Side-chain changes in a nanobody against a bacterial toxin

The target is a bacterial toxin, or possibly one domain of it: MEYFDWNEIKNSKLKREREIGFEQAVEAITSDNLIKVEKNPSKKYPNQHIYIININNYCYLVPFVKDDNKVFLKTIIPSRKATKKYIKNL

The starting nanobody, numbered sequentially along its chain, is: DVQLVESGGGLVQPGGSLRLSCAASGRTTDDLKMGWFRQAPGKEREFIGAIIVYVDTTYYALSEKGRFTISRDNSKNTLYLQMNSLRPEDTAVYYCAAQPLGSSGKYRGYHYWGQGTLVTVSS

Predicted starting complex, target first:
Amino acid sequence: MEYFDWNEIKNSKLKREREIGFEQAVEAITSDNLIKVEKNPSKKYPNQHIYIININNYCYLVPFVKDDNKVFLKTIIPSRKATKKYIKNL
Amino acid sequence: DVQLVESGGGLVQPGGSLRLSCAASGRTTDDLKMGWFRQAPGKEREFIGAIIVYVDTTYYALSEKGRFTISRDNSKNTLYLQMNSLRPEDTAVYYCAAQPLGSSGKYRGYHYWGQGTLVTVSS
């Protein structure tokens, strides 16, 4: 069975600083607010992928790694570029 | 545009197993989120689980307790639902559905649906 996981200290920091945590990211990933999945273009993270999600009409990038039946979410990054690309003209 | 056709439904005894298939045609599945739903008589349609095809990531409804497994045959564009330890309350019409993502996702949500396949669990 596949499931989502994350670092709880990171999640607490995200909620405190941005009022958005991994629970909301999972809700978006598992609903019609998942926009796209792509490979991380950074050479620093060659085996990492990114969920692009919509939360309250704004796009976020959620880098993750997958190992067997586990998806580990790394962080949540607001993206003005993705928002301009996907929210206004889709 | 994608067409979805479910098969494999039928009559099965309690405790038994059944594997449903969903054949996808008309396009490749790489940019799809594909899911299984069911609807019992007189009840609302219920989400079972889905797969995000590009990254081969599956997830299941919280109410699902590990009796059902989603898998895929990439070479045949076929999604499967393996159902084990079946109970009479699993009796329902089972649906396969697809949500396009990215550039091809102009139809938000599960836009494509199959016709359904009936599963009856009874002595």
């Amino acid at each position: 069975m596949e499931y989502f996981d994350w670092n709880e200290i990171k999640n607490s920091k995200l909620k405190r600083e941005r009022e958005i945590g991994f629970e909301q990211a999972v809700e978006a990933i598992t609903s019609d607010n998942l926009i796209k999945v792509e490979k991380n273009p950074s050479k620093k993270y060659p085996n990492q992928h990114i969920y692009i999600i919509n939360i309250n009409n704004y796009c976020y990038l959620v880098p993750f790694v997958k190992d067997d039946n586990k998806v580990f979410l790394k962080t949540i990054i607001p993206s003005r570029k993705a928002t301009k690309k996907y929210i206004k003209n889709l | 545009d994608v067409q979805l056709v479910e098969s494999g439904g039928g009559l099965v005894q309690p405790g038994g197993s059944l594997r449903l298939s969903c054949a996808a045609s008309g396009r490749t599945t790489d940019d799809l989120k594909m899911g299984w739903f069911r609807q019992a008589p007189g009840k609302e349609r219920e989400f079972i689980g889905a797969i995000i095809v590009y990254v081969d990531t599956t997830y299941y409804a919280l109410s699902e307790k590990g009796r059902f497994t989603i898998s895929r045959d990439n070479s045949k564009n076929t999604l499967y639902l393996q159902m084990n330890s079946l109970r009479p309350e699993d009796t329902a019409v089972y649906y396969c559905a697809a949500q396009p993502l990215g550039s091809s996702g102009k139809y938000r949500g599960y836009h494509y649906w199959g016709q359904g396949t009936l599963v009856t669990v009874s002595s």

All structures and shifts in binding described here are computed predictions, and none has been checked by experiment.

What does Thr29→Ser + Tyr54→Leu do to the starting nanobody? The modelled interaction gets weaker. Thr29 in CDR1 has no consistent partner, whereas Tyr54 in CDR2 lies against target Val37 and Glu38. The variant cannot be placed reliably. Losing the aromatic ring is a plausible cause, though the two changes are not separated.

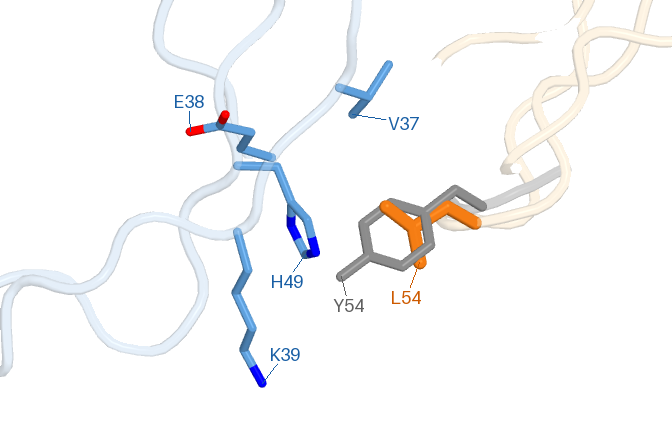
Tyr54→Leu near target Val37, Glu38 and His49, with the old side chain gray, the new one orange and target residues blue. Throughout, dashed lines are the polar contacts of just the one model drawn; the text goes by what most predictions agree on, which may be fewer bonds.

How does Val55→Asp fare? It scores below the starting design. Val55 nestles against target Val37, His49 and Phe64, and with aspartate the binding position becomes uncertain. This largely nonpolar patch probably offers little compensation for stripping water from a carboxylate.

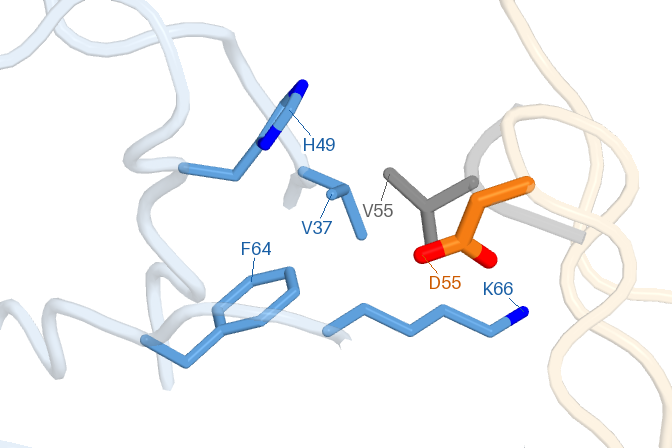
Val55→Asp beside target Val37, His49 and Phe64.

What follows from Gly102→Trp in CDR3? The variant scores about level with the start and is not kept. Glycine's backbone hydrogen bond to the backbone of target Ile35 gives way to tryptophan packing against that residue, while binder Gln99 gains a hydrogen bond to target Asp32. The gains and the loss may roughly cancel.

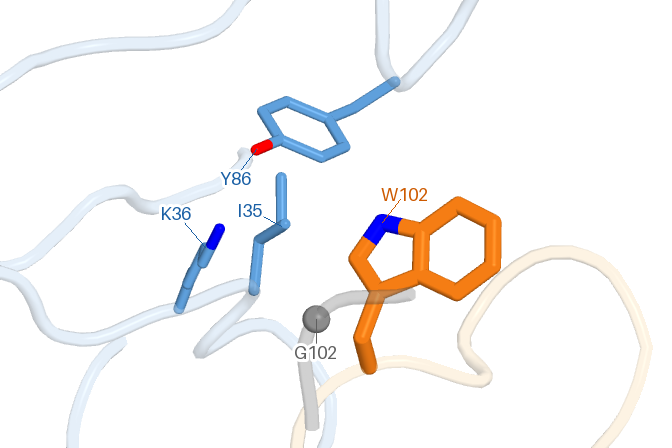
Gly102→Trp with target Ile35, Lys36 and Tyr86.

What about Lys33→Asn + Arg108→Ser? By the model, this variant is less likely to bind than the start. Lys33 donates hydrogen bonds to the backbone of target Ile29 and Ser31, and Arg108 grazes target Asp32 and Leu90. No dependable complex emerges afterward. Asparagine may be too short to replace lysine, but losing the arginine could also matter.

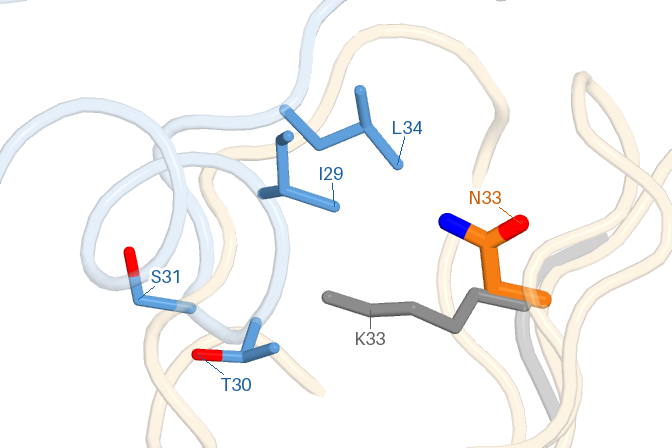
Lys33→Asn, laid onto the earlier design's pose, near target Ile29, Thr30 and Ser31.

How does Gly105→Val compare with the start? The modelled interaction gets stronger, making this the best design so far. Gly105 has no lasting contact, while valine reaches target Leu90. The benefit may come from pairing two nonpolar side chains, or from the branched residue stiffening CDR3.

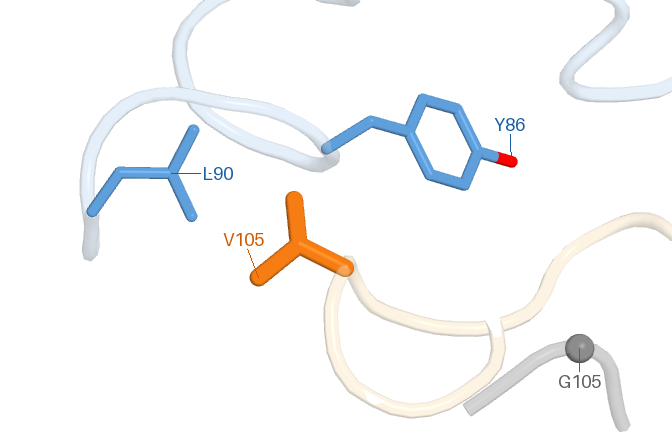
Gly105→Val near target Tyr86 and Leu90, with the old binder laid onto the new pose.

With Val105 carried forward, what does Thr57→Asp do? It scores far below the best design so far. Thr57 only brushes target Tyr51, Lys66, Asn69 and Val71, yet the variant has no clear placement. Such light contacts explain little, although a charge may be hard to accommodate here even with a lysine nearby.

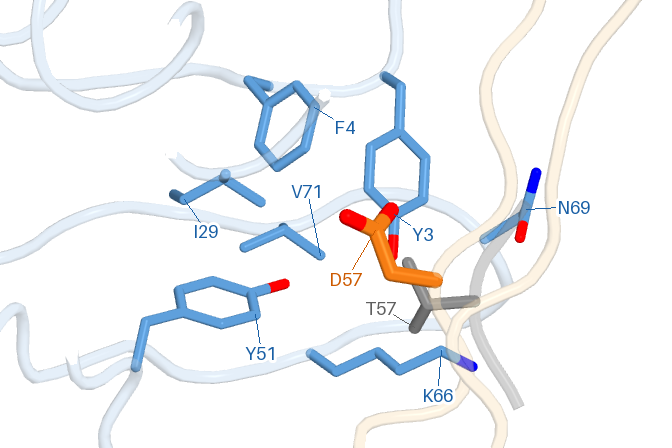
Thr57→Asp, laid onto the earlier design's pose, among target Tyr51, Lys66, Asn69 and Val71.

Where does Val55→Ile + Tyr59→Arg land? The model finds it much less likely to bind than the best design so far. Beforehand, Val55 meets target Val37, His49 and Phe64, and Tyr59 rests on target Thr30. Afterward the arrangement is unresolved. Isoleucine might crowd its patch, or charged arginine might substitute poorly for a ring.

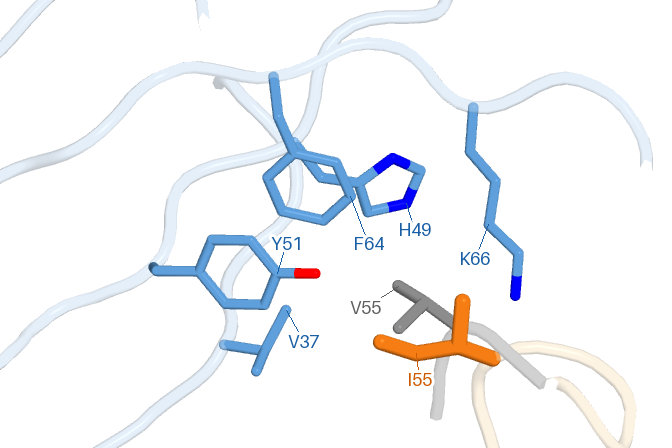
Val55→Ile with target Val37, His49, Tyr51 and Phe64.

What happens with Val55→Tyr + Thr58→Tyr? The modelled interaction becomes far weaker. Large rings replace both the compact valine at the target's Val37 patch and a threonine that hydrogen-bonds to target Asn69. The new contacts cannot be read with confidence, so crowding and loss of that bond both remain possible causes.

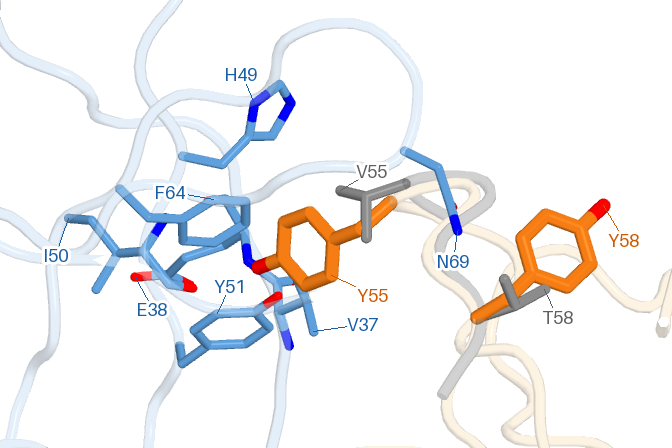
Val55→Tyr + Thr58→Tyr, laid onto the earlier design's pose, near target Val37, His49, Phe64 and Asn69.

What is the effect of Ser104→Glu + Tyr107→Glu? The variant scores above the best design so far, and both changes join Val105. Neither position holds a steady target contact before or after, so contacts do not explain the gain. Longer-range attraction to target Lys85 and Lys88 is one possibility, but neither glutamate can be credited alone.

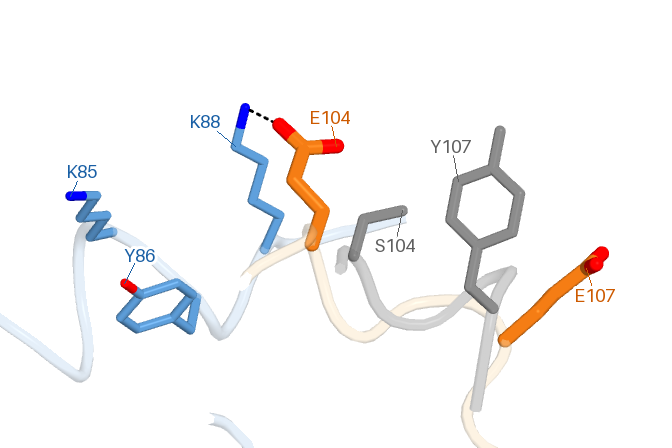
Ser104→Glu + Tyr107→Glu with target Lys85, Tyr86 and Lys88.

How does this updated design respond to Ile52→Trp? It becomes much less likely to bind, by the model. Ile52 sits against target Leu34, and the tryptophan variant finds no convincing fit. Both side chains are hydrophobic, which suggests that the trouble is size or shape.

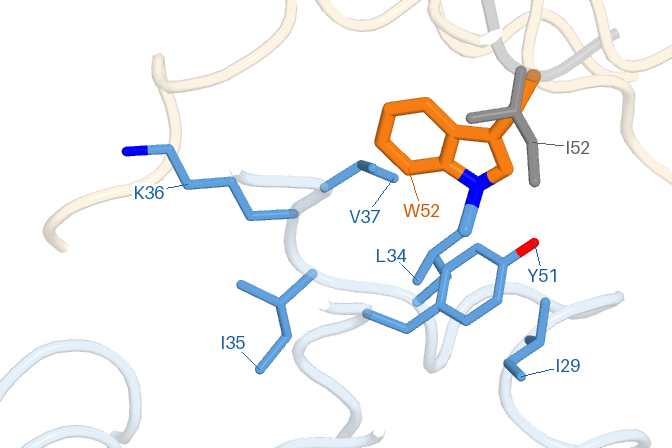
Ile52→Trp near target Ile29, Leu34 and Val37.

What comes of Tyr59→Asp + Gln99→Ile? The pair scores far below the best design so far. Originally Tyr59 contacts target Thr30, and Gln99 skims target Asp32 and Leu34. The variant docks differently: Asp59 forms salt bridges with target Arg80 and Lys84 and leans on target Lys81, while Ile99 has no regular partner. New salt bridges in another orientation apparently need not make up for the original interface.

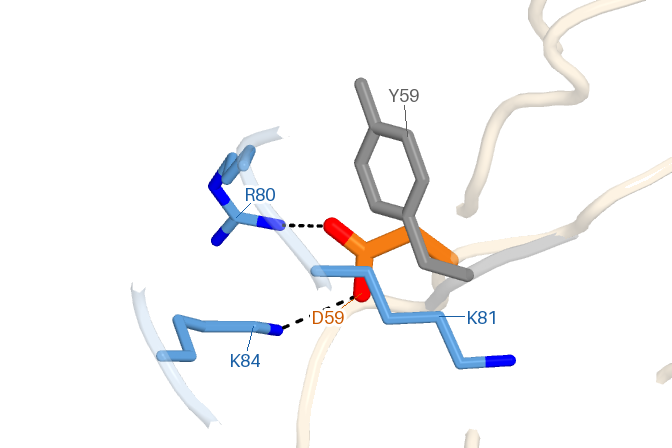
Tyr59→Asp with target Arg80, Lys81 and Lys84, the old binder laid onto the new pose.

What does Tyr59→Asn do on its own? The modelled interaction weakens sharply. A small amide replaces the ring lying on target Thr30, and the binder's position is left in doubt. This single change points to the tyrosine itself, probably its broad packing surface.

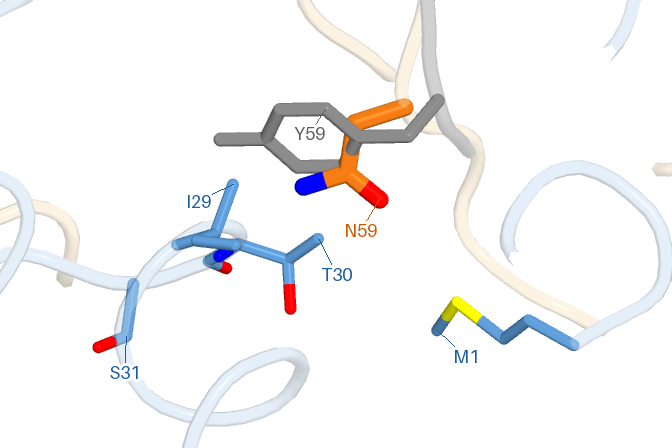
Tyr59→Asn, laid onto the earlier design's pose, near target Met1, Thr30 and Ser31.

And Tyr59→Gln? It too scores far below the best design so far. Glutamine reaches farther than asparagine but yields no trustworthy complex either. Extra length evidently does not replace what the flat ring offers target Thr30.

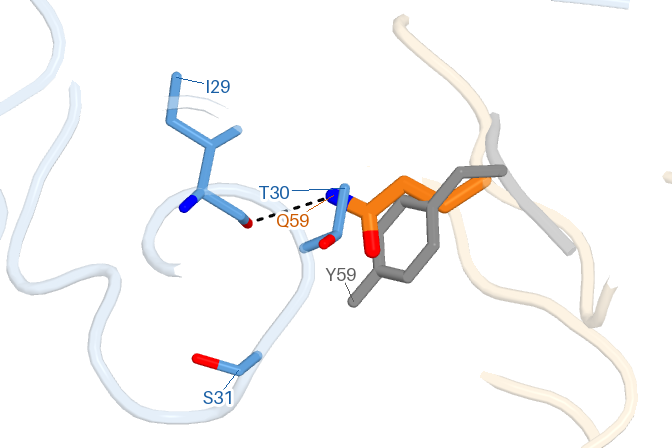
Tyr59→Gln beside target Ile29, Thr30 and Ser31.

How does Gly102→Tyr turn out? Binding becomes much less likely in the model. Gly102 pairs its backbone with that of target Ile35, whereas the variant has no settled placement. Bulk alone is an unconvincing explanation, since the larger tryptophan is tolerated in the starting design. The changes since made at positions 104, 105 and 107 may leave the loop less accommodating.

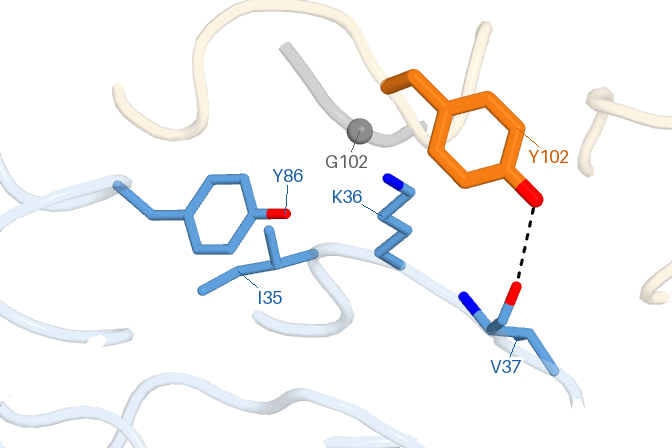
Gly102→Tyr with target Ile35, Lys36, Val37 and Tyr86.

What results from Ser103→Leu? The modelled interaction gets much stronger, and this becomes the best design so far. Serine and leucine alike make only glancing contact with target Ile35 and Tyr86, but binder Val105 now also meets target Asn54. Leucine may act indirectly by shifting the loop, though the contacts hardly account for so large a gain.

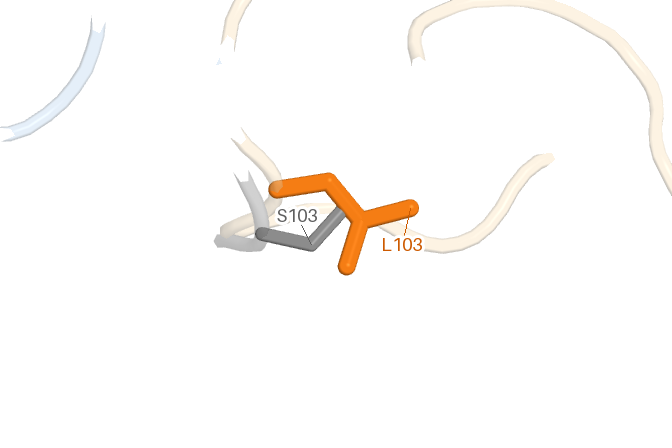
Ser103→Leu, with no target residue close enough to be drawn.

With Leu103 in place, what does Gly102→Ala do? It scores far below the best design so far. Alanine keeps the backbone hydrogen bond to target Ile35 and adds contact with target Lys36. Binder Arg108 gains a hydrogen bond to the backbone of target Asp32 and packing against target Asn33, but binder Leu101 loses its contact with target Ile35. That loss, or strain in the loop, may outweigh the additions.

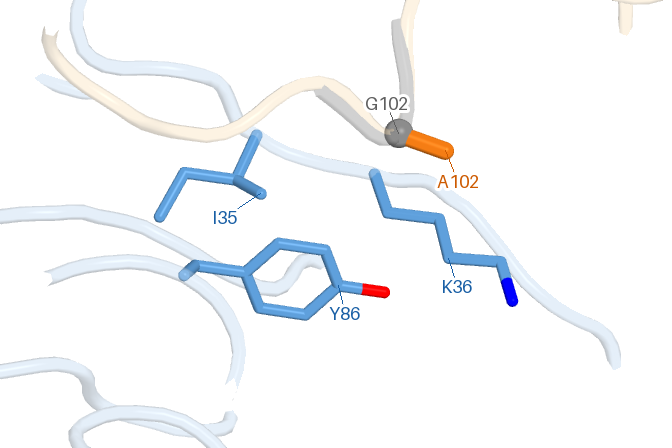
Gly102→Ala near target Ile35, Lys36 and Tyr86.

The best design overall carries Ser103→Leu + Ser104→Glu + Gly105→Val + Tyr107→Glu and scores far above the start: DVQLVESGGGLVQPGGSLRLSCAASGRTTDDLKMGWFRQAPGKEREFIGAIIVYVDTTYYALSEKGRFTISRDNSKNTLYLQMNSLRPEDTAVYYCAAQPLGLEVKERGYHYWGQGTLVTVSS

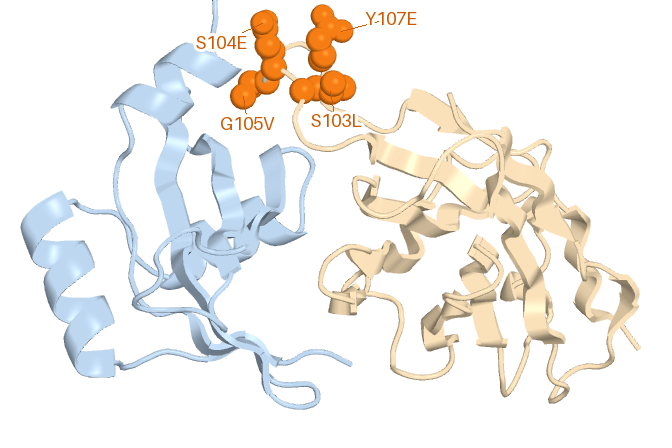
The whole final complex, with the target pale blue, the binder pale orange and the side chains that differ from the start as orange spheres.

The final interface is predicted with moderate confidence. In CDR2, the predictions favor keeping aliphatic Ile52 against target Leu34 and compact Val55 against target Val37, His49 and Phe64. They also favor aromatic Tyr59 on target Thr30. Less certainly, because these were changed only in pairs, they support Tyr54 beside target Val37 and Glu38, and the long Lys33 of CDR1 reaching the backbone of target Ser31.

In CDR3, they favor Leu101 against target Leu34 and Ile35, with Gly102 bonding to the target backbone, followed by leucine at 103. Nonpolar Val105 suits target Ile35, Asn54, Tyr86 and Ile87, and shares a backbone hydrogen bond with that tyrosine. Glutamates at 104 and 107 are favored as a pair, with Glu104 forming a salt bridge to target Lys88 in the final model. The predictions argue against aspartate at binder positions 55 or 57, tryptophan at 52, amides in place of Tyr59, and alanine or tyrosine at 102 in the revised loop.